# Editing a minibinder against LptA

The target was LptA from Xanthomonadaceae, a protein that helps carry lipopolysaccharide to the bacterial outer membrane. Its site was a β-strand near the C-terminus, along with neighboring strands and loops that mixed hydrophobic residues with arginines.

Target sequence: MRPNPVNLLPALLLLAAASGAAAKSTDRKQPMDIAADSSDMLLNDDGVSKICGNVRISQGTLAIDADCAEVTRVKGDLTQVTLTGAPARLRQVNDNGEPMDASAARIIYFTKAAQITLSGGVVIDQPRGSMRGESIRYDLNTGRLNGGGDGSRIQMRLSPKPEGGG

Starting binder, 78 residues: MKLFFDGKYEEMEVNISSNGEMKIILVSEDDGETIEEELNTEEIKEFLKKYGIDIDKNYDIQDFLSVYDKLKESDEEE

The predicted pose of the binder on its target:
């Protein structure tokens, strides 16, 4: 590890406290909150539970709005959340503070893999571009969006980097 | 690079068909008209391979943003 050169003498001793918590990993350490209208709720301790009625799920900056959710637990651990809507909507902010907005008919959050799969008329908007397809994967560890592995069509529209903004 | 667009707000469209065919199009406006230039996809793929990126396997928006930024740098060096 190389110290900051502006701190010549024992500033190396003061170095350490830059806790480099990545914003994305911070989201996944937050509690997952689920809110819904209770009229169509089915709850299971293990296996699949179904929740419907203006479902909202949040975890840190990650937020998903949908008509229904199916929550899967294995040995008490929440392993998967499947959300459906017309469309379901997802929002998140990355480590640089940049927003991502997405919509799809179905959004599946695989918690242990830290992966989100979006399907059905997927639209994703970011400051520098948009992506459209029928199946797109979002890796929460890297922030990368991947599509096309299932033979579906993909369209991207990309904008130039602002000149003055560097 | 063939086009130097008036203005810094050109768009790049990437269209990938179901059989994996890829078209990369630079889009700009000049006097209210839309101008399009289709890029040589094979040259773009070779450029990205120099940086360890294989877009035949992954259609990641960040990889294509890197292409656009690199093309912009090349034009300015002319």
């Amino acid at each position: 590890m190389r110290p900051n050169p502006v701190n010549l003498l024992p500033a190396l001793l003061l170095l350490a406290a830059a806790s480099g918590a990545a914003a994305k990993s911070t989201d996944r350490k937050q509690p997952m909150d689920i809110a819904a209208d209770s009229s169509d709720m089915l709850l299971n301790d293990d296996g699949v539970s179904k929740i419907c009625g203006n479902v909202r799920i949040s975890q840190g900056t990650l937020a998903i709005d949908a008509d229904c959710a199916e929550v899967t637990r294995v040995k008490g651990d929440l392993t998967q959340v499947t959300l459906t809507g017309a469309p379901a909507r997802l929002r998140q902010v990355n480590d640089n503070g940049e927003p991502m907005d997405a919509s799809a008919a179905r959004i599946i959050y695989f918690t242990k893999a830290a992966q989100i799969t979006l399907s059905g008329g997927v639209v994703i908007d970011q400051p520098r571009g948009s992506m459209r397809g029928e199946s797109i994967r979002y890796d929460l560890n890297t922030g990368r969006l991947n599509g096309g592995g299932d033979g579906s069509r993909i369209q991207m529209r990309l904008s130039p980097k602002p000149e003055g903004g560097g | 690079m063939k086009l130097f667009f008036d203005g810094k707000y050109e768009e790049m469209e990437v269209n990938i068909s179901s059989n994996g065919e890829m078209k990369i199009i630079l889009v700009s406006e000049d006097d209210g008209e839309t101008i399009e230039e289709e890029l040589n996809t094979e040259e773009i793929k070779e450029f990205l391979k120099k940086y360890g990126i294989d877009i035949d396997k992954n259609y990641d928006i960040q990889d294509f943003l890197s292409v656009y930024d690199k093309l912009k740098e090349s034009d300015e060096e002319e």

All structures were computed, and effects on binding were estimated from the modelled interfaces rather than measured. Edits always refer to the binder, and residues numbered above 100 belong to the target.

In the starting model, the binder's first strand paired with the target through backbone hydrogen bonds from M12 to L158, V14 to M156 and I16 to I154. A loop and the second helix added hydrophobic packing and salt bridges. Each trial was built on, and compared with, the best design so far, called the incumbent.

## The paired strand and neighboring helix

Trial 1 was V14I+S17T+Q62I. V14 paired with and packed against M156, while S17 only grazed S152 and R153, as Q62 did Q126. Predicted binding was greatly reduced, and the binder could not be placed reliably. A larger residue at 14 may have crowded the strand pairing, but no edit was tested alone.

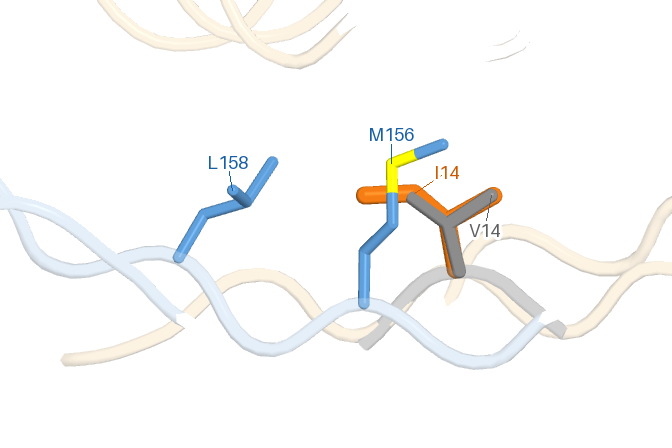
V14I near target M156 and L158, overlaid on the earlier pose, with the old side chain gray, the new one orange and target residues blue. Only one of the repeated predictions is pictured each time, with dashes for its possible hydrogen bonds; the text goes by what most predictions agree on, which may be fewer bonds.

Trial 2, E10Y+M12S+D60S, changed a glutamate that brushed L158 through P160, the methionine lying against L158 and an aspartate salt-bridged to R144. The result was a large predicted loss, with no dependable model of the complex. The serines probably gave up both hydrophobic packing and a charge pair.

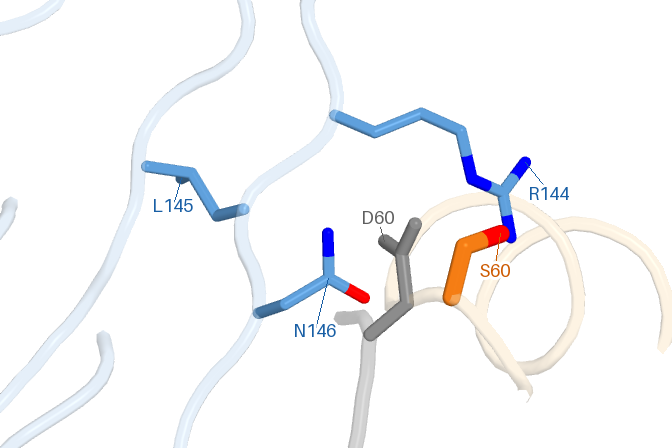
D60S overlaid on the earlier pose, beside target R144, L145 and N146.

In trial 3, N15K+I16Q+F64M, the old contacts were a hydrogen bond from N15 to Q155, pairing and packing between I16 and I154, and F64 against M156. Predicted binding fell sharply, and no trustworthy arrangement emerged. Polar glutamine may have been a poor neighbor for I154, though the other edits could also have mattered.

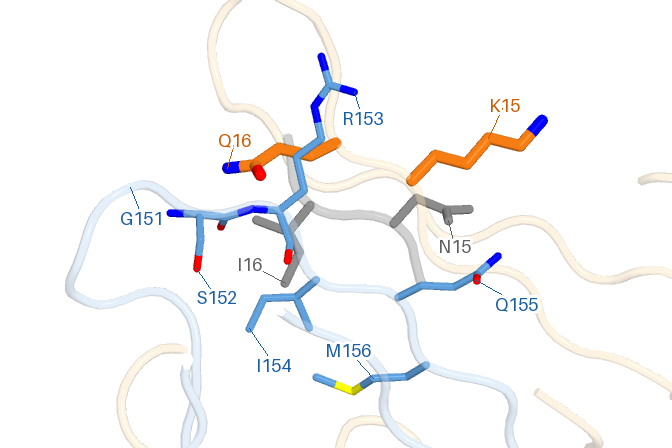
I16Q and N15K overlaid on the earlier pose, along target G151 through M156.

Trial 4 made the single edit I61F in the second helix, where I61 touched G129, S130, L145, M156 and L158. Predicted binding improved, and this became the incumbent. F61 kept all those partners except S130, added Q126 and M131, and formed a backbone hydrogen bond with L145, although V14 stopped packing against M156. The ring likely filled this largely hydrophobic patch more completely.

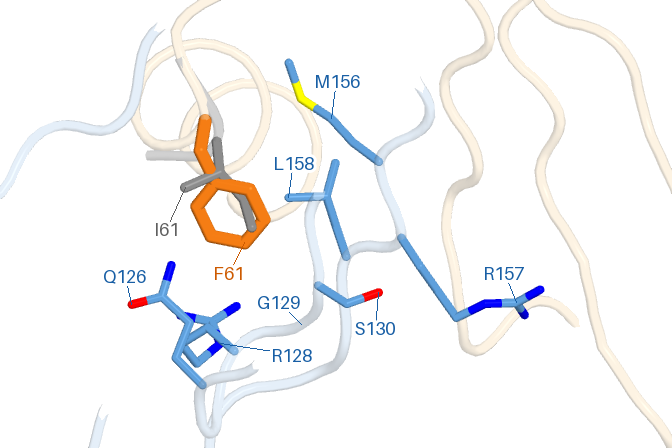
I61F among target Q126, G129, S130, M156 and L158.

Trial 5 combined S17W+D63Q+F64M. S17 lay at the fringe by S152 and R153, D63 formed a salt bridge with R144, and F64 now covered M156 and L158. A large predicted loss followed, leaving the binding mode uncertain. Both variants containing F64M had fared badly, but the missing charge or the bulky tryptophan could equally explain this one.

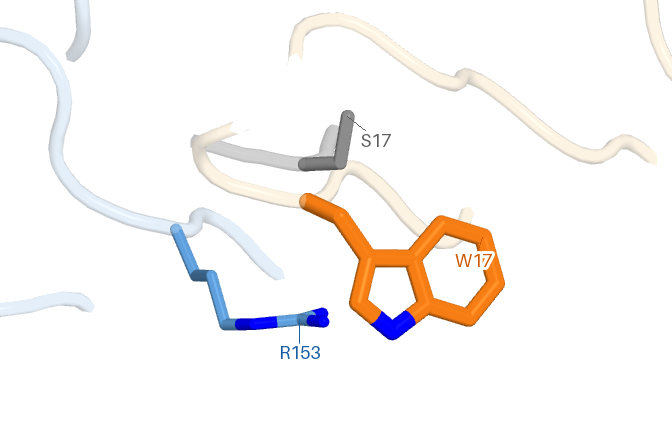
S17W overlaid on the earlier pose, near target R153.

Trial 6, I16V, shortened the strand residue that rested against I154. Predicted binding was essentially unchanged, and the incumbent stayed. V16 kept both the backbone bond and the packing, while Y59 lost its packing against G147 and D60 its contacts with N146. Valine, β-branched like isoleucine, apparently served this position about as well.

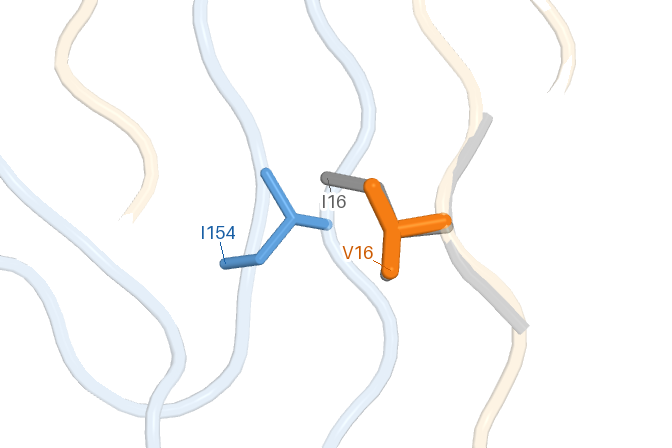
I16V against target I154, with the old binder overlaid on the new pose.

Trial 7 was V14L+I16V+L65W. V14 and I16 paired with M156 and I154, and L65 lay against R128 and L158. Predicted binding was much reduced, with no reliable placement. Since I16V alone had been tolerated, the likelier causes were the loss of β-branching at 14 or the extra bulk at 65.

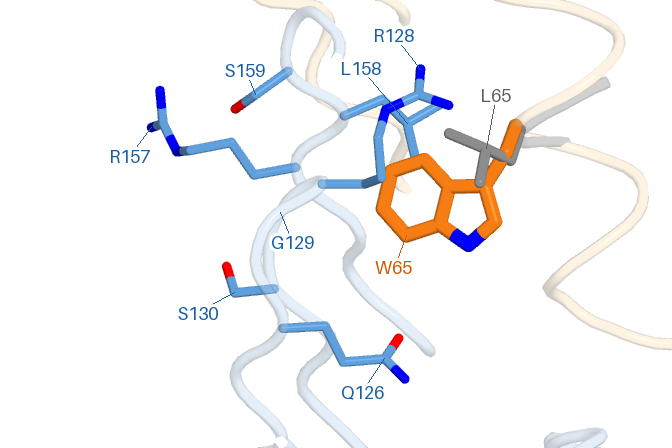
L65W near target R128, G129, L158 and S159.

## The loop and the helix face

Trial 8, N15D+Y59P+D63K, replaced the partners of Q155 and R144, plus the loop tyrosine, which bonded to the G147 backbone and touched G147, G148 and I154. The predicted loss was large, and the new contacts could not be established. Proline may have distorted the loop, and lysine would be expected to repel R144.

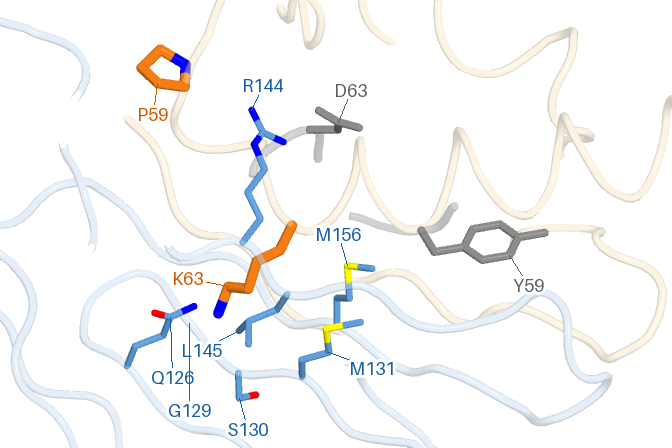
Y59P and D63K overlaid on the earlier pose, with target M131, R144, L145 and M156.

Trial 9 tested F64H alone, at the helix position covering M156 and L158. Predicted binding dropped steeply. No convincing complex was obtained, but the chemistry suggested a reason: histidine kept a ring while offering a smaller, more polar surface to two hydrophobic side chains.

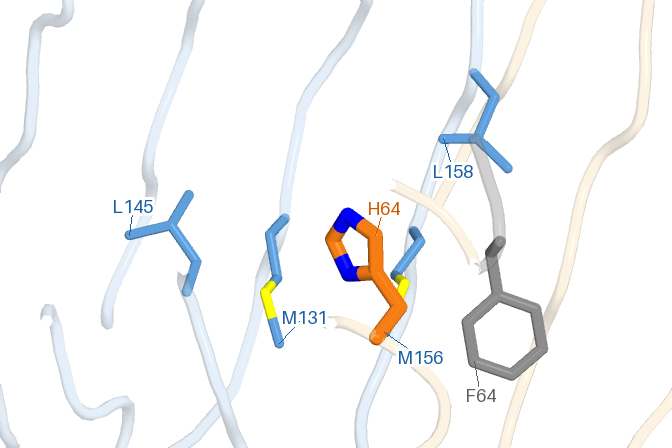
F64H overlaid on the earlier pose, facing target M131, L145, M156 and L158.

In trial 10, N58L+F61L+D69E, N58 had only skimmed R137, N146 and G147, F61 had occupied the hydrophobic patch, and D69 had paired with R128. This gave a large predicted loss. E69 kept the salt bridge, L58 found no stable partner, and L61 lacked the ring's contacts with M131, L145 and L158. The binder shifted, bringing S18 against G151 but losing I16's packing on I154 and Y59's hold on G147. Poorer filling at 61 was a plausible contributor.

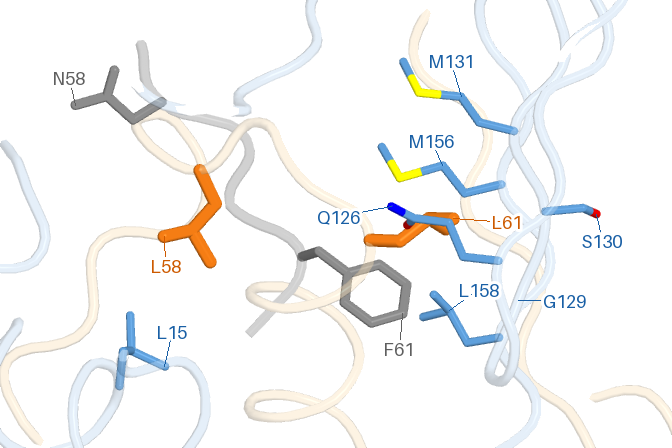
F61L and N58L with target Q126, M131, M156 and L158, the old binder overlaid on the new pose.

## Along the target strand, from I154 to P160

Trial 11 was E10L+E11N+D69L. E10 made only glancing contact, E11 had a salt bridge to R157 and a hydrogen bond to S159, and D69 paired with R128. Predicted binding was strongly reduced, and the binder's position was unresolved. Removing three acidic side chains probably weakened its attraction to this arginine-rich site.

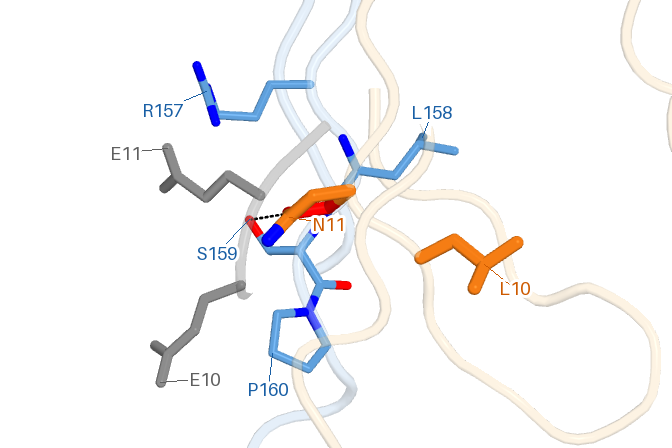
E11N and E10L beside target R157 through P160.

Trial 12, E11K+M12F+Y59I, altered the residues facing R157, L158 and the G147–G148 loop, respectively. A large predicted loss resulted. K11 no longer engaged R157, F12 kept the methionine's contacts, and I59 retained the G147 backbone bond but packed against I154 and M156. In the shifted pose, D69 reached K161, while I16 and D60 lost their packing on I154 and R144. Charge reversal beside R157 was a reasonable suspect, though it was not isolated.

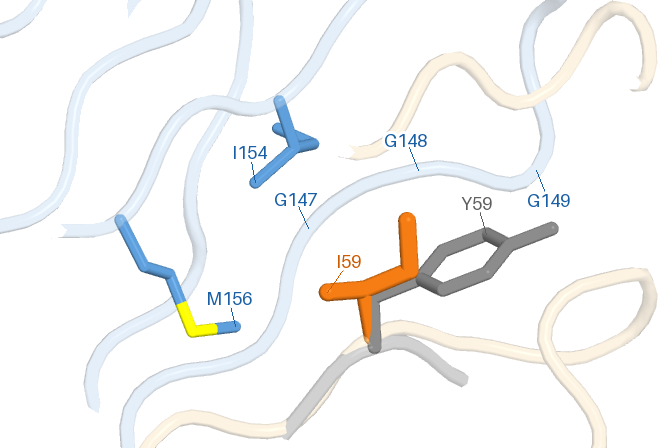
Y59I near target G147, G148, G149, I154 and M156.

Trial 13 combined M12L+V14M+D63Q, changing the strand partners of L158 and M156 and a residue salt-bridged to R144. Predicted binding fell far below the incumbent's, without a credible pose to inspect. Either altered strand packing or the lost charge could have been responsible.

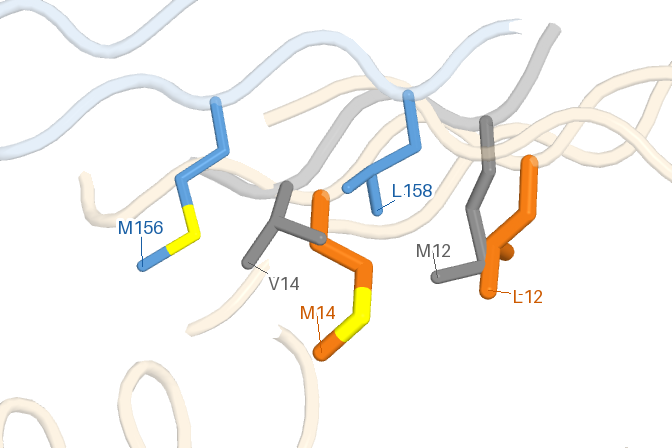
M12L and V14M overlaid on the earlier pose, opposite target M156 and L158.

Trial 14 made only I16M, at the position paired with and packed against I154. The predicted loss was large. Yet M16 kept both interactions, and the contacts that disappeared, between D60 and N146, had also gone in the tolerated I16V variant. The contacts therefore did not explain the result, although a preference for strand-favoring, β-branched residues would fit the variants tried here.

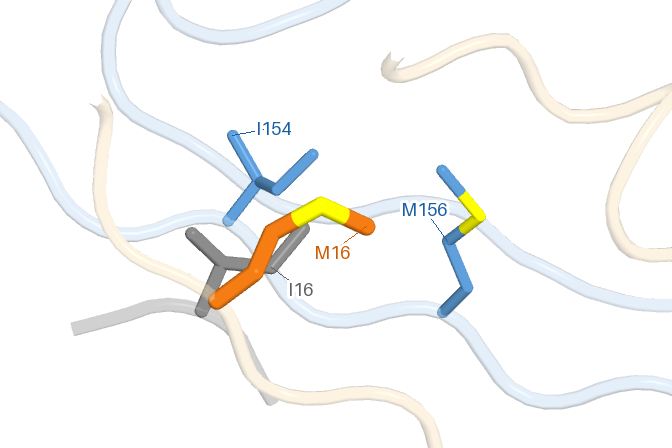
I16M beside target I154 and M156.

## The edges of the interface

Trial 15 was Y9L+E10K+N58D. Y9 had no persistent target contact, E10 brushed L158 and P160, and N58 lay loosely by R137, N146 and G147. This produced a predicted gain, and all three edits entered the incumbent. D58 formed a salt bridge with R137 and packed against N146 and G147, while L9 and K10 stayed peripheral. The new charge pair was the likeliest explanation, but N58D was never tested alone.

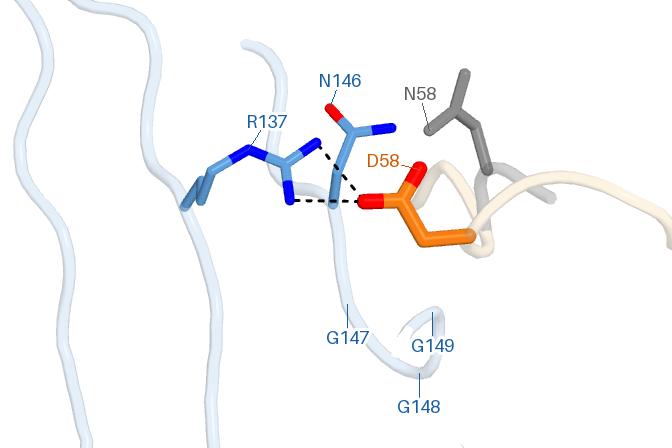
N58D with target R137 and N146 through G149.

Trial 16 was E13K+L65Y+Y68H. E13 rested against R157, L65 against R128 and L158, and Y68 across L158, S159 and P160. Predicted binding was greatly reduced. Y65 gained hydrogen bonds to the R128 and S159 backbones, but K13 put a positive charge near R157 and H68 made no lasting contact. As the binder shifted, D58 traded R137 for R144, E11 lost its packing on R157, and Y59 lost its backbone bond to G147. Repulsion and lost packing may have outweighed the new bonds.

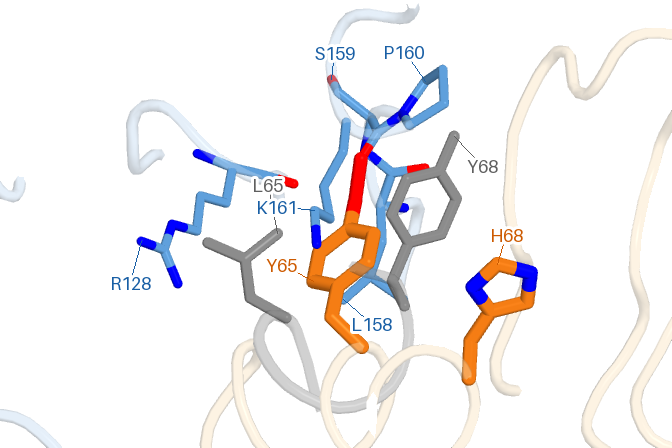
L65Y and Y68H near target R128 and L158 through K161, with the old binder overlaid on the new pose.

## The whole interface

The best design came from trial 15 and carried Y9L+E10K+N58D+I61F. Its predicted binding was greatly improved over the start, and its interface was modelled with confidence.

Final sequence: MKLFFDGKLKEMEVNISSNGEMKIILVSEDDGETIEEELNTEEIKEFLKKYGIDIDKDYDFQDFLSVYDKLKESDEEE

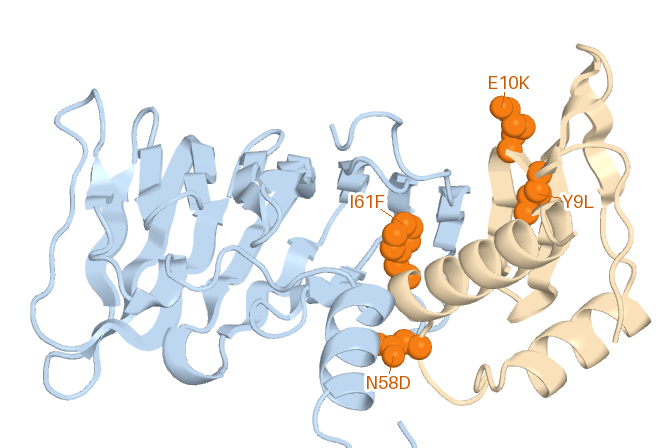
The final complex, with the target pale blue, the binder pale orange and side chains that differ from the start as orange spheres.

The predictions favored a binder that paired its strand with target I154, M156 and L158 through positions 16, 14 and 12, then covered the adjoining hydrophobic surface with a helix. Single edits gave the clearest evidence: phenylalanine was preferred to isoleucine at 61 and to histidine at 64, and position 16 suited isoleucine or valine but not methionine. Binder M12, L65 and Y68 completed the packing around L158, while Y59 held the target's glycine loop.

Around that core, the favored design met the target's arginines with acidic residues: E11 and E13 at R157, D58 at R137, D60 and D63 at R144, and D69 at R128. Support for these was less direct, because they were only changed in combinations. With that caveat, the predictions argued against neutralizing or reversing those charges, putting proline at 59, enlarging V14, or placing polar side chains in the hydrophobic core.